# Mutating an antibody Fv against an AMP-binding enzyme

Target, an AMP-binding enzyme from Gammaproteobacteria (residues unprefixed): KIRGFRIELGEIEEQLATCKGVSDAVVIAREEESGDKRLVAYVTPQSGVTLTPSQLREQLSVRLMESMLPSAFVILDAFPLSANGKLDRKAL

Starting Fv (heavy chain H: and light chain L:, each numbered sequentially): VH: EVQLVESGGNLVQPGGSLRLSCEVSGFNIDNKRMSWVRQAPGQGLEWLSIIYLSDSTYYAESVKDRFTISRPDSKNTLYLQMNSLRAEDTGTYFCARKGSGSTSSADVWGQGTTVTVSS VL: DIQMTQSPSSLSASVGDRVTITCQASQDISDNLNWYQQKPGKAPKLLIYGADTLHTGVSSKFSGSGSGTHFTLTISSLQPEDIATYYCQQGYNLPKSFGGGTKVEIK

This is the structural model for those sequences.
Amino acid sequence: KIRGFRIELGEIEEQLATCKGVSDAVVIAREEESGDKRLVAYVTPQSGVTLTPSQLREQLSVRLMESMLPSAFVILDAFPLSANGKLDRKAL
Amino acid sequence: EVQLVESGGNLVQPGGSLRLSCEVSGFNIDNKRMSWVRQAPGQGLEWLSIIYLSDSTYYAESVKDRFTISRPDSKNTLYLQMNSLRAEDTGTYFCARKGSGSTSSADVWGQGTTVTVSS
Amino acid sequence: DIQMTQSPSSLSASVGDRVTITCQASQDISDNLNWYQQKPGKAPKLLIYGADTLHTGVSSKFSGSGSGTHFTLTISSLQPEDIATYYCQQGYNLPKSFGGGTKVEIK
Repeated sequence: KIRGFRIELGEIEEQLATCKGVSDAVVIAREEESGDKRLVAYVTPQSGVTLTPSQLREQLSVRLMESMLPSAFVILDAFPLSANGKLDRKAL
Repeated sequence: EVQLVESGGNLVQPGGSLRLSCEVSGFNIDNKRMSWVRQAPGQGLEWLSIIYLSDSTYYAESVKDRFTISRPDSKNTLYLQMNSLRAEDTGTYFCARKGSGSTSSADVWGQGTTVTVSS
Repeated sequence: DIQMTQSPSSLSASVGDRVTITCQASQDISDNLNWYQQKPGKAPKLLIYGADTLHTGVSSKFSGSGSGTHFTLTISSLQPEDIATYYCQQGYNLPKSFGGGTKVEIK
């Protein structure tokens, strides 16, 4: 369990959730072959809103240090859910 | 129709532990960000903790490493485990649901449960 | 952490008066400012989010304005049911800090 890592993900998720046009956000840390971790942000737009990765990165860059910015943004219509209604991280 | 009901508040000695519950109806707790806020007697509101859809958590410095927010699968209940309680933890504890969208506002609150920490 | 300073800490006004409460953030929070009403002995109730957007079911007697670091909540015509403590909360950064509150009473 990496306490600092979990706190950083939650901070990034909260900042994404406050971006204009965002309904919900989830951030996943993925390990690359180099052993470095990269952050991938998954967001759902509010009804009738079109989001782009550049808009999200621009909004986040005002609030977060460059090292904390997600390297990729994936826009989804809805998050995949398990049978229990919980976020299905494996389906992302 | 949406309702949050806190319970588990009690009188406890300093250094003790207590687990608060927040039973949820009218929505699936796993699909919302959920938060705890407390209010000492005669004082203002103090934001304490949040749990995100990913189950990532964050804590205010005043309670970090002593309190744990959780929502076990299939229970539709939010918990706050409070350890190493101090007199300054005395107050009313509210659970709150964060609204969807770009707002970071708490759109539904419970009525609160009272914790008293004294000898 | 972002500090939220409310003014005044308390006020008394007559029925029918226009009441204005202010909230100051220690840094630019854009429009990420929420207002809550807490009546004595009750849980807080969301009034306004995003600085100026009225929450569903809230009376239009309440209005919010501001951006950046300075925000106001206005009650257009104070009534006995508005006796409460009002809190601002910034939604910009963790921890999502509250202002100290403004207690509103009737003379």

All structures and binding outcomes here are predicted rather than measured.

## Trial 1

Q: How does H:L53I+H:Y58L alter recognition of the target?

A: Predicted recognition improves, and this design replaces the start as the reference. H:Y58 only grazes I7, whereas H:L58 packs against E8, G10 and E11. H:I53 keeps the D24 contact but loses F79. Leucine may fit the helix's start better, though neither mutation is tested alone.

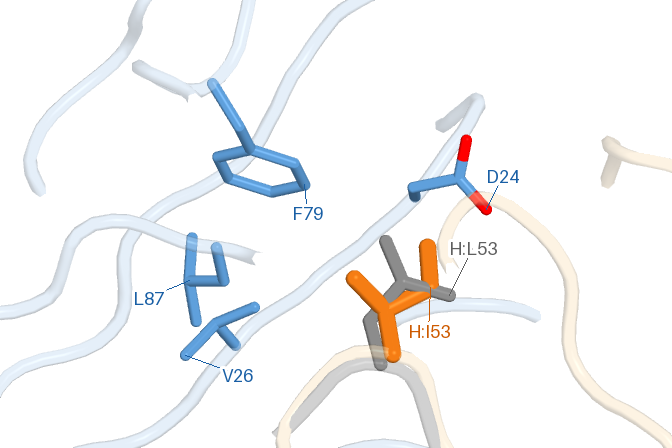
H:L53I, with the old side chain gray, the new one orange, and target D24, V26, F79 and L87 blue. These views use one predicted model apiece and draw its polar contacts as dashes; only those that persist from model to model count as bonds in the text.

## Trial 2

Q: Explain briefly how H:N31Q changes binding.

A: It boosts predicted binding and joins the reference. H:N31 has no lasting contact, but H:Q31 rests against L81. The extra methylene probably brings this hydrophobic loop residue within reach.

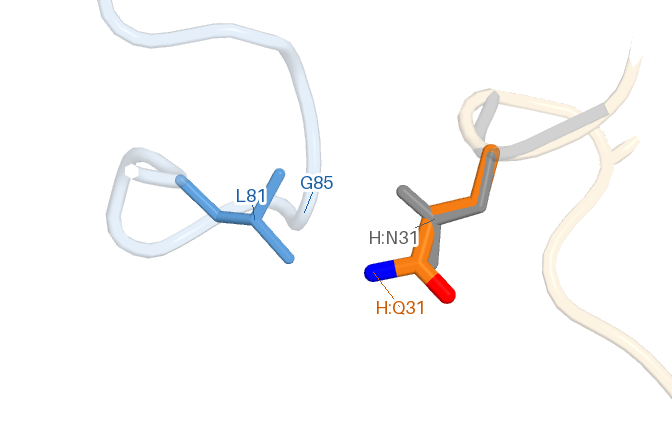
H:N31Q beside target L81 and G85.

## Trial 3

Q: True or false: H:S100Y weakens binding.

A: False; predicted binding barely shifts, and the reference stands. Serine brushes S23, and tyrosine merely brushes S23 and Q46, so the ring apparently finds little to bury against.

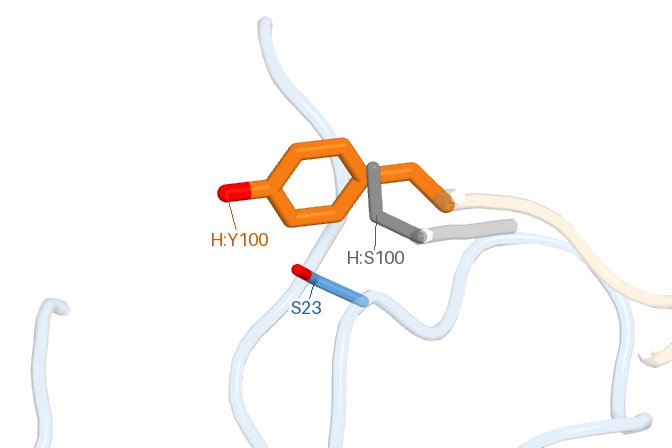
H:S100Y beside target S23.

## Trial 4

Q: Does H:D55L+H:L58E leave the target bound more firmly than the reference does?

A: No, far less firmly in the model, so the reference stays. H:L55 trades a faint K86 contact for a backbone hydrogen bond to R6. H:E58 loses leucine's packing against E8, G10 and E11, only skimming I7 and E11. Elsewhere, H:S54 leaves V26, while H:R71 and H:D73 leave K86. Repulsion from E8 and E11 is plausible, but either mutation could contribute.

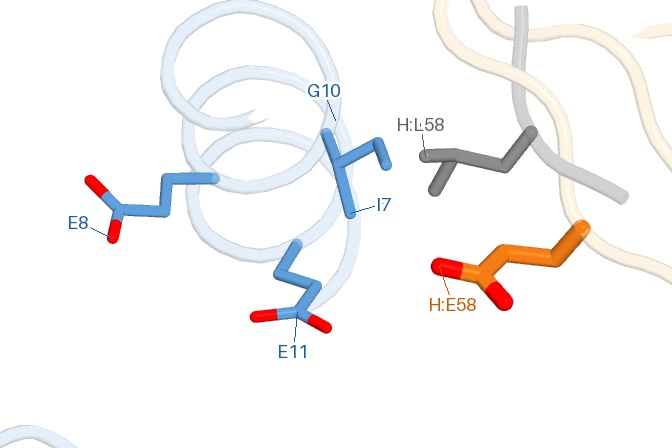
H:L58E with target I7, E8, G10 and E11.

## Trial 5

Q: Does H:D30E compromise recognition?

A: No, predicted recognition is essentially unaffected, and the reference holds. Glutamate still lies against K86 but loses aspartate's salt bridge. H:R71 also stops crowding K86 with a like charge, which may compensate.

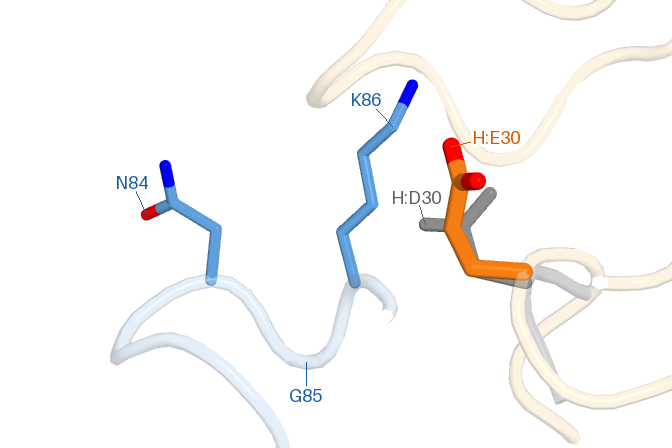
H:D30E near target N84, G85 and K86.

## Trial 6

Q: Evaluate H:Q31Y+L:N93L: better binder, worse binder, or equivalent?

A: A worse binder by prediction, so both are dropped. H:Y31 keeps the L81 contact and hydrogen-bonds to the F79 backbone, but H:N28 loses its bond to the G85 backbone. L:L93 gives up asparagine's hydrogen bond to Q15. This pair alone cannot show which change matters.

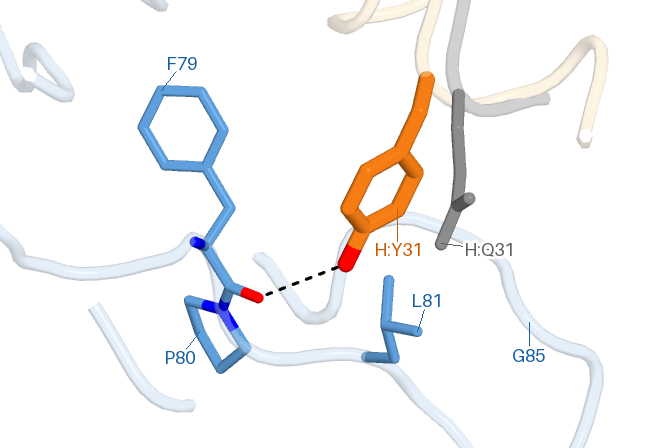
H:Q31Y with target F79, P80, L81 and G85.

## Trial 7

Q: How does H:L58F+L:G91H alter recognition?

A: Predicted recognition worsens, and the reference remains. H:F58 makes no stable contact, forfeiting E8, G10 and E11. L:H91 grazes T18, as glycine does, and also E14. An aromatic ring may be too bulky at H:58, although the histidine could share responsibility.

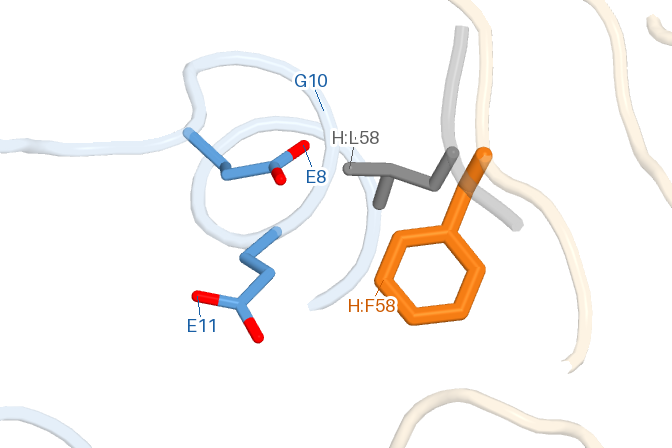
H:L58F with target E8, G10 and E11.

## Trial 8

Q: Explain briefly how H:S102Q changes binding.

A: It leaves predicted binding as is and is not kept. Serine's packing against T18 gives way to glancing contacts with T18 and K20. A new hydrogen bond from H:D73 to N84 may offset that loss.

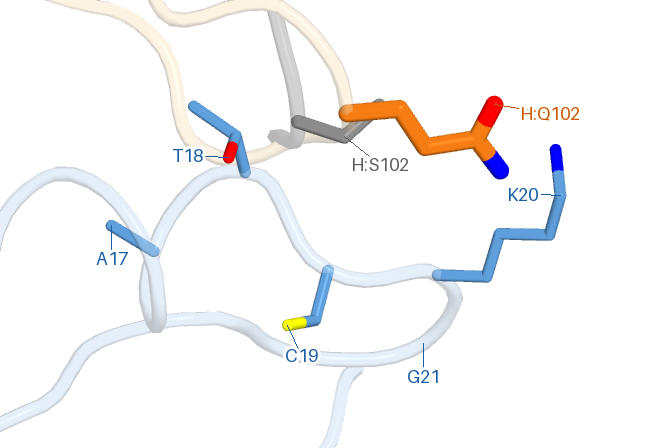
H:S102Q beside target A17 through G21.

## Trial 9

Q: True or false: H:S54T weakens binding.

A: True, predicted binding weakens, so serine stays. Threonine preserves the V26 contact and the backbone hydrogen bond to R89, but loses the bond to E13. H:I53 also lets go of D24, and H:L58 of G10 and E11. The added methyl probably displaces a closely fitted CDR-H2.

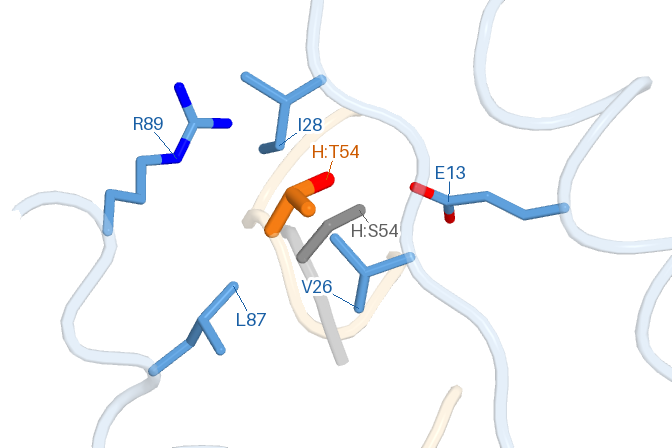
H:S54T among target E13, V26, I28, L87 and R89.

## Trial 10

Q: Does H:N28S leave the target more firmly bound?

A: No, the model binds it about as firmly, and the reference stands. Asparagine hydrogen-bonds to the G85 backbone, which the shorter serine scarcely reaches. That bond appears dispensable.

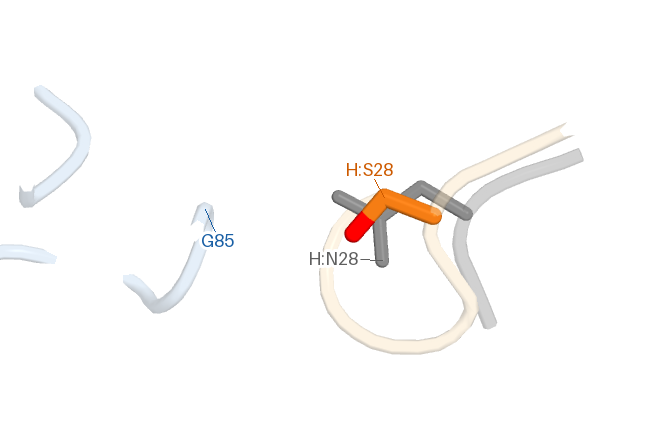
H:N28S beside target G85.

## Trial 11

Q: Does L:N93L alone compromise recognition?

A: No, predicted recognition is about the same, and the reference is retained. The hydrogen bond to Q15 gives way to light contact with Q15 and R63. This tolerance points to H:Q31Y as the likelier liability in trial 6.

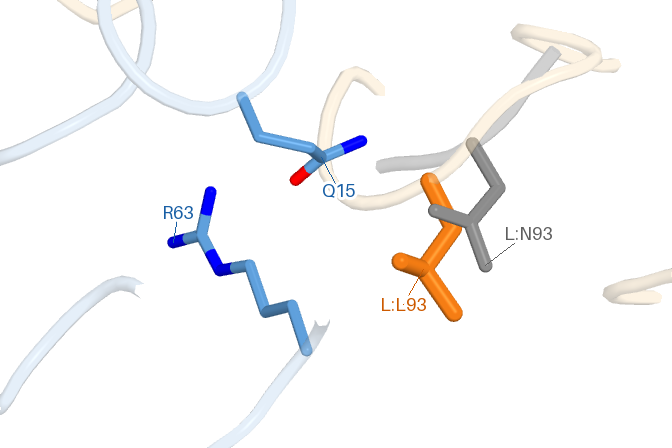
L:N93L with target Q15 and R63.

## Trial 12

Q: Evaluate H:D30G: better binder, worse binder, or equivalent?

A: Equivalent by prediction, so aspartate stays. Glycine surrenders both packing and salt bridge with K86 and only skims G85, while H:N28 settles against G85. The salt bridge may add little, or the new packing may replace it.

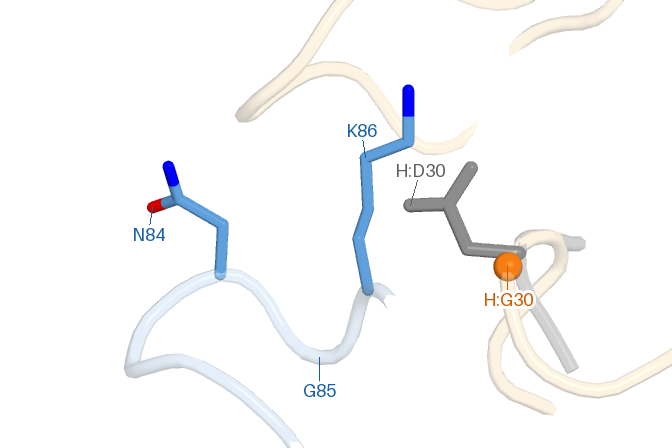
H:D30G near target N84, G85 and K86.

## Trial 13

Q: How does H:T103R alter recognition?

A: Predicted recognition improves, giving a new reference. Threonine has no persistent contact, whereas arginine lies along T18 and K20 and hydrogen-bonds to the T18 backbone. Its reach to the helix's end seemingly outweighs both the nearby positive charges of K20 and R63 and the loss of H:S54's contact with V26.

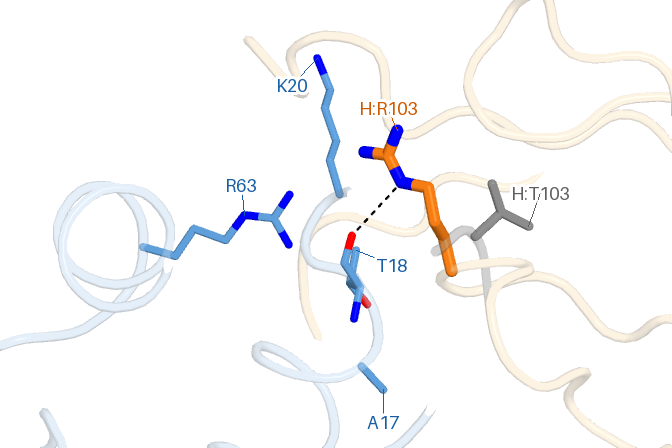
H:T103R with target A17, T18, K20 and R63.

## Trial 14

Q: Explain briefly how L:L94S changes binding.

A: It erodes predicted binding and is discarded. Leucine only brushes E11, and serine makes no lasting contact. However, H:Y52 loses its bond to the G10 backbone and its packing against E13, and H:L58 leaves G10. L:L94 may therefore brace CDR-H2 against the helix.

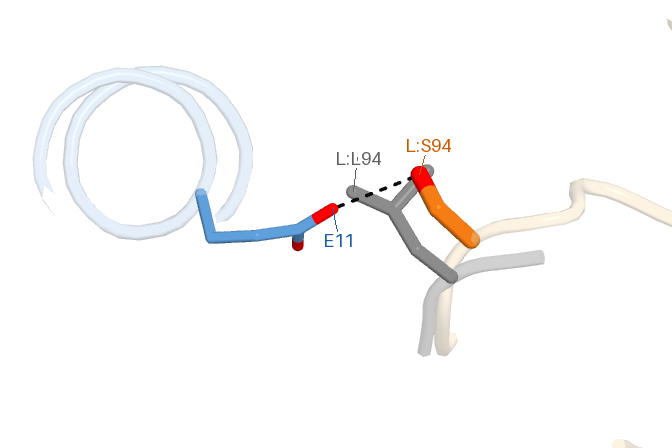
L:L94S beside target E11.

## Trial 15

Q: True or false: H:D30N weakens binding.

A: False; predicted binding hardly moves, and the reference holds. Asparagine keeps the K86 packing without the salt bridge, again suggesting that charge is optional here.

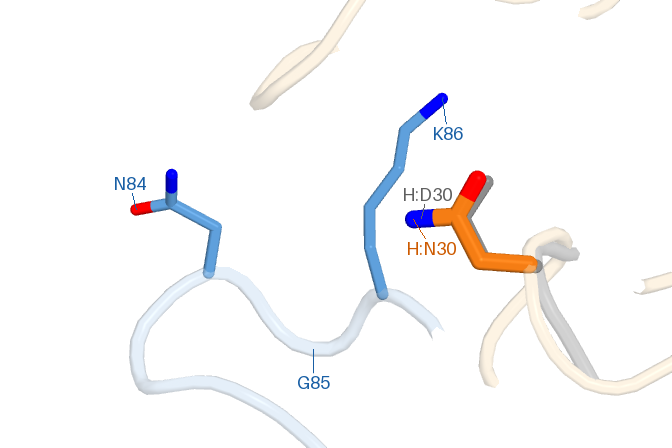
H:D30N near target N84, G85 and K86.

## Trial 16

Q: Is the target held more firmly with H:D55G?

A: No, about as firmly by prediction, so the reference stays. H:D55 now forms a salt bridge with K86, and glycine has no stable contact. H:D30 and H:D73 also pair with K86, perhaps making this bridge redundant. That tolerance casts suspicion on H:L58E in trial 4, although H:D55L is never tested alone.

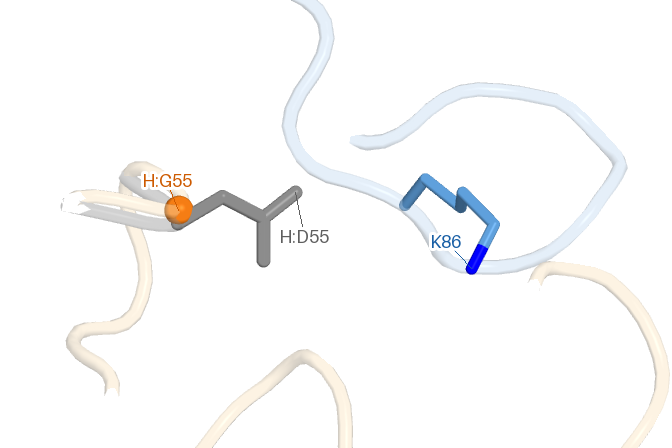
H:D55G beside target K86.

## Trial 17

Q: Does H:I29V+H:D30N compromise recognition?

A: No, predicted recognition is essentially unaffected, and neither is kept. Neither isoleucine nor valine at H:29 steadily engages the target, and H:N30 again retains K86 packing without the salt bridge.

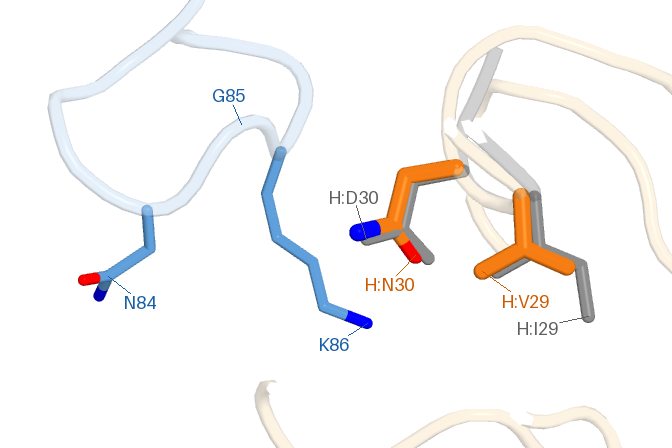
H:I29V+H:D30N near target N84, G85 and K86.

## Trial 18

Q: Evaluate H:G101A: better binder, worse binder, or equivalent?

A: Equivalent in the model, so glycine stays. Alanine loses glycine's backbone hydrogen bonds to S23 and Q46, merely grazing Q46. Possibly compensating, H:R33 gains a salt bridge with D24 and H:S54 regains V26.

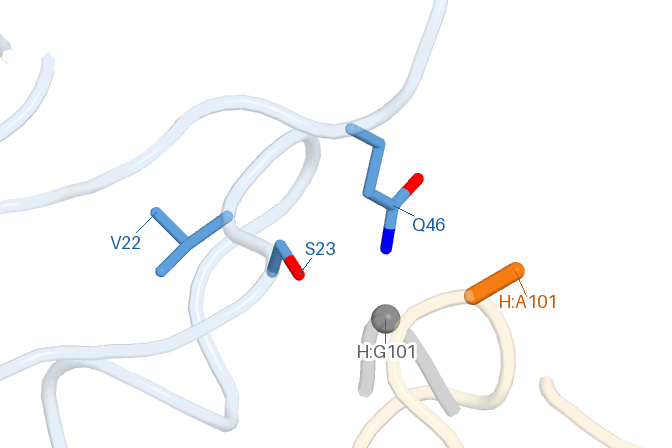
H:G101A with target V22, S23 and Q46.

## The final design and what the target wants

The best design carries H:L53I+H:Y58L+H:N31Q+H:T103R. It is predicted to bind far better than the start, with moderate confidence in the modelled interface.

Final sequence: VH: EVQLVESGGNLVQPGGSLRLSCEVSGFNIDQKRMSWVRQAPGQGLEWLSIIYISDSTLYAESVKDRFTISRPDSKNTLYLQMNSLRAEDTGTYFCARKGSGSRSSADVWGQGTTVTVSS VL: DIQMTQSPSSLSASVGDRVTITCQASQDISDNLNWYQQKPGKAPKLLIYGADTLHTGVSSKFSGSGSGTHFTLTISSLQPEDIATYYCQQGYNLPKSFGGGTKVEIK

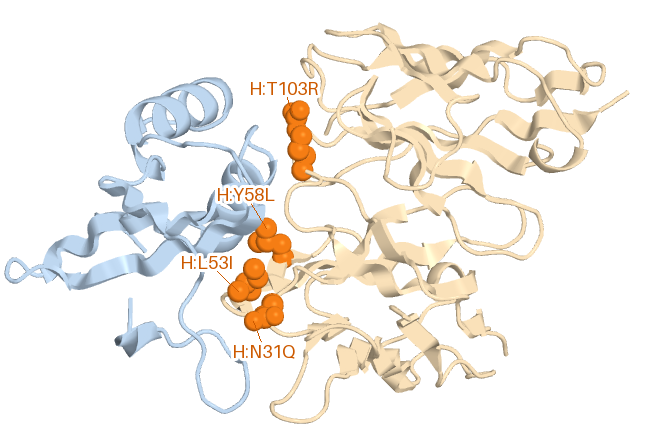
The final complex, with the target pale blue, the binder pale orange and the mutated side chains as orange spheres.

The predictions favor a close fit along the target helix from G10 to T18. H:R33 and L:K96 form salt bridges with E14, and H:Y52 hydrogen-bonds to it, though no trial varies these residues. Around them, the favored side chains are leucine at H:58 (gained together with isoleucine at H:53), a small serine at H:54 for E13, a supporting leucine at L:94, and a long arginine at H:103 for T18. Beyond the helix, glutamine at H:31 reaches L81.

The predictions disfavor threonine at H:54 and serine at L:94. Paired mutations also argue, less certainly, against acidic or aromatic residues at H:58 and tyrosine at H:31. The K86 salt bridges from H:30 and H:55, and the hydrogen bonds from H:28 and L:93, each appear dispensable on their own.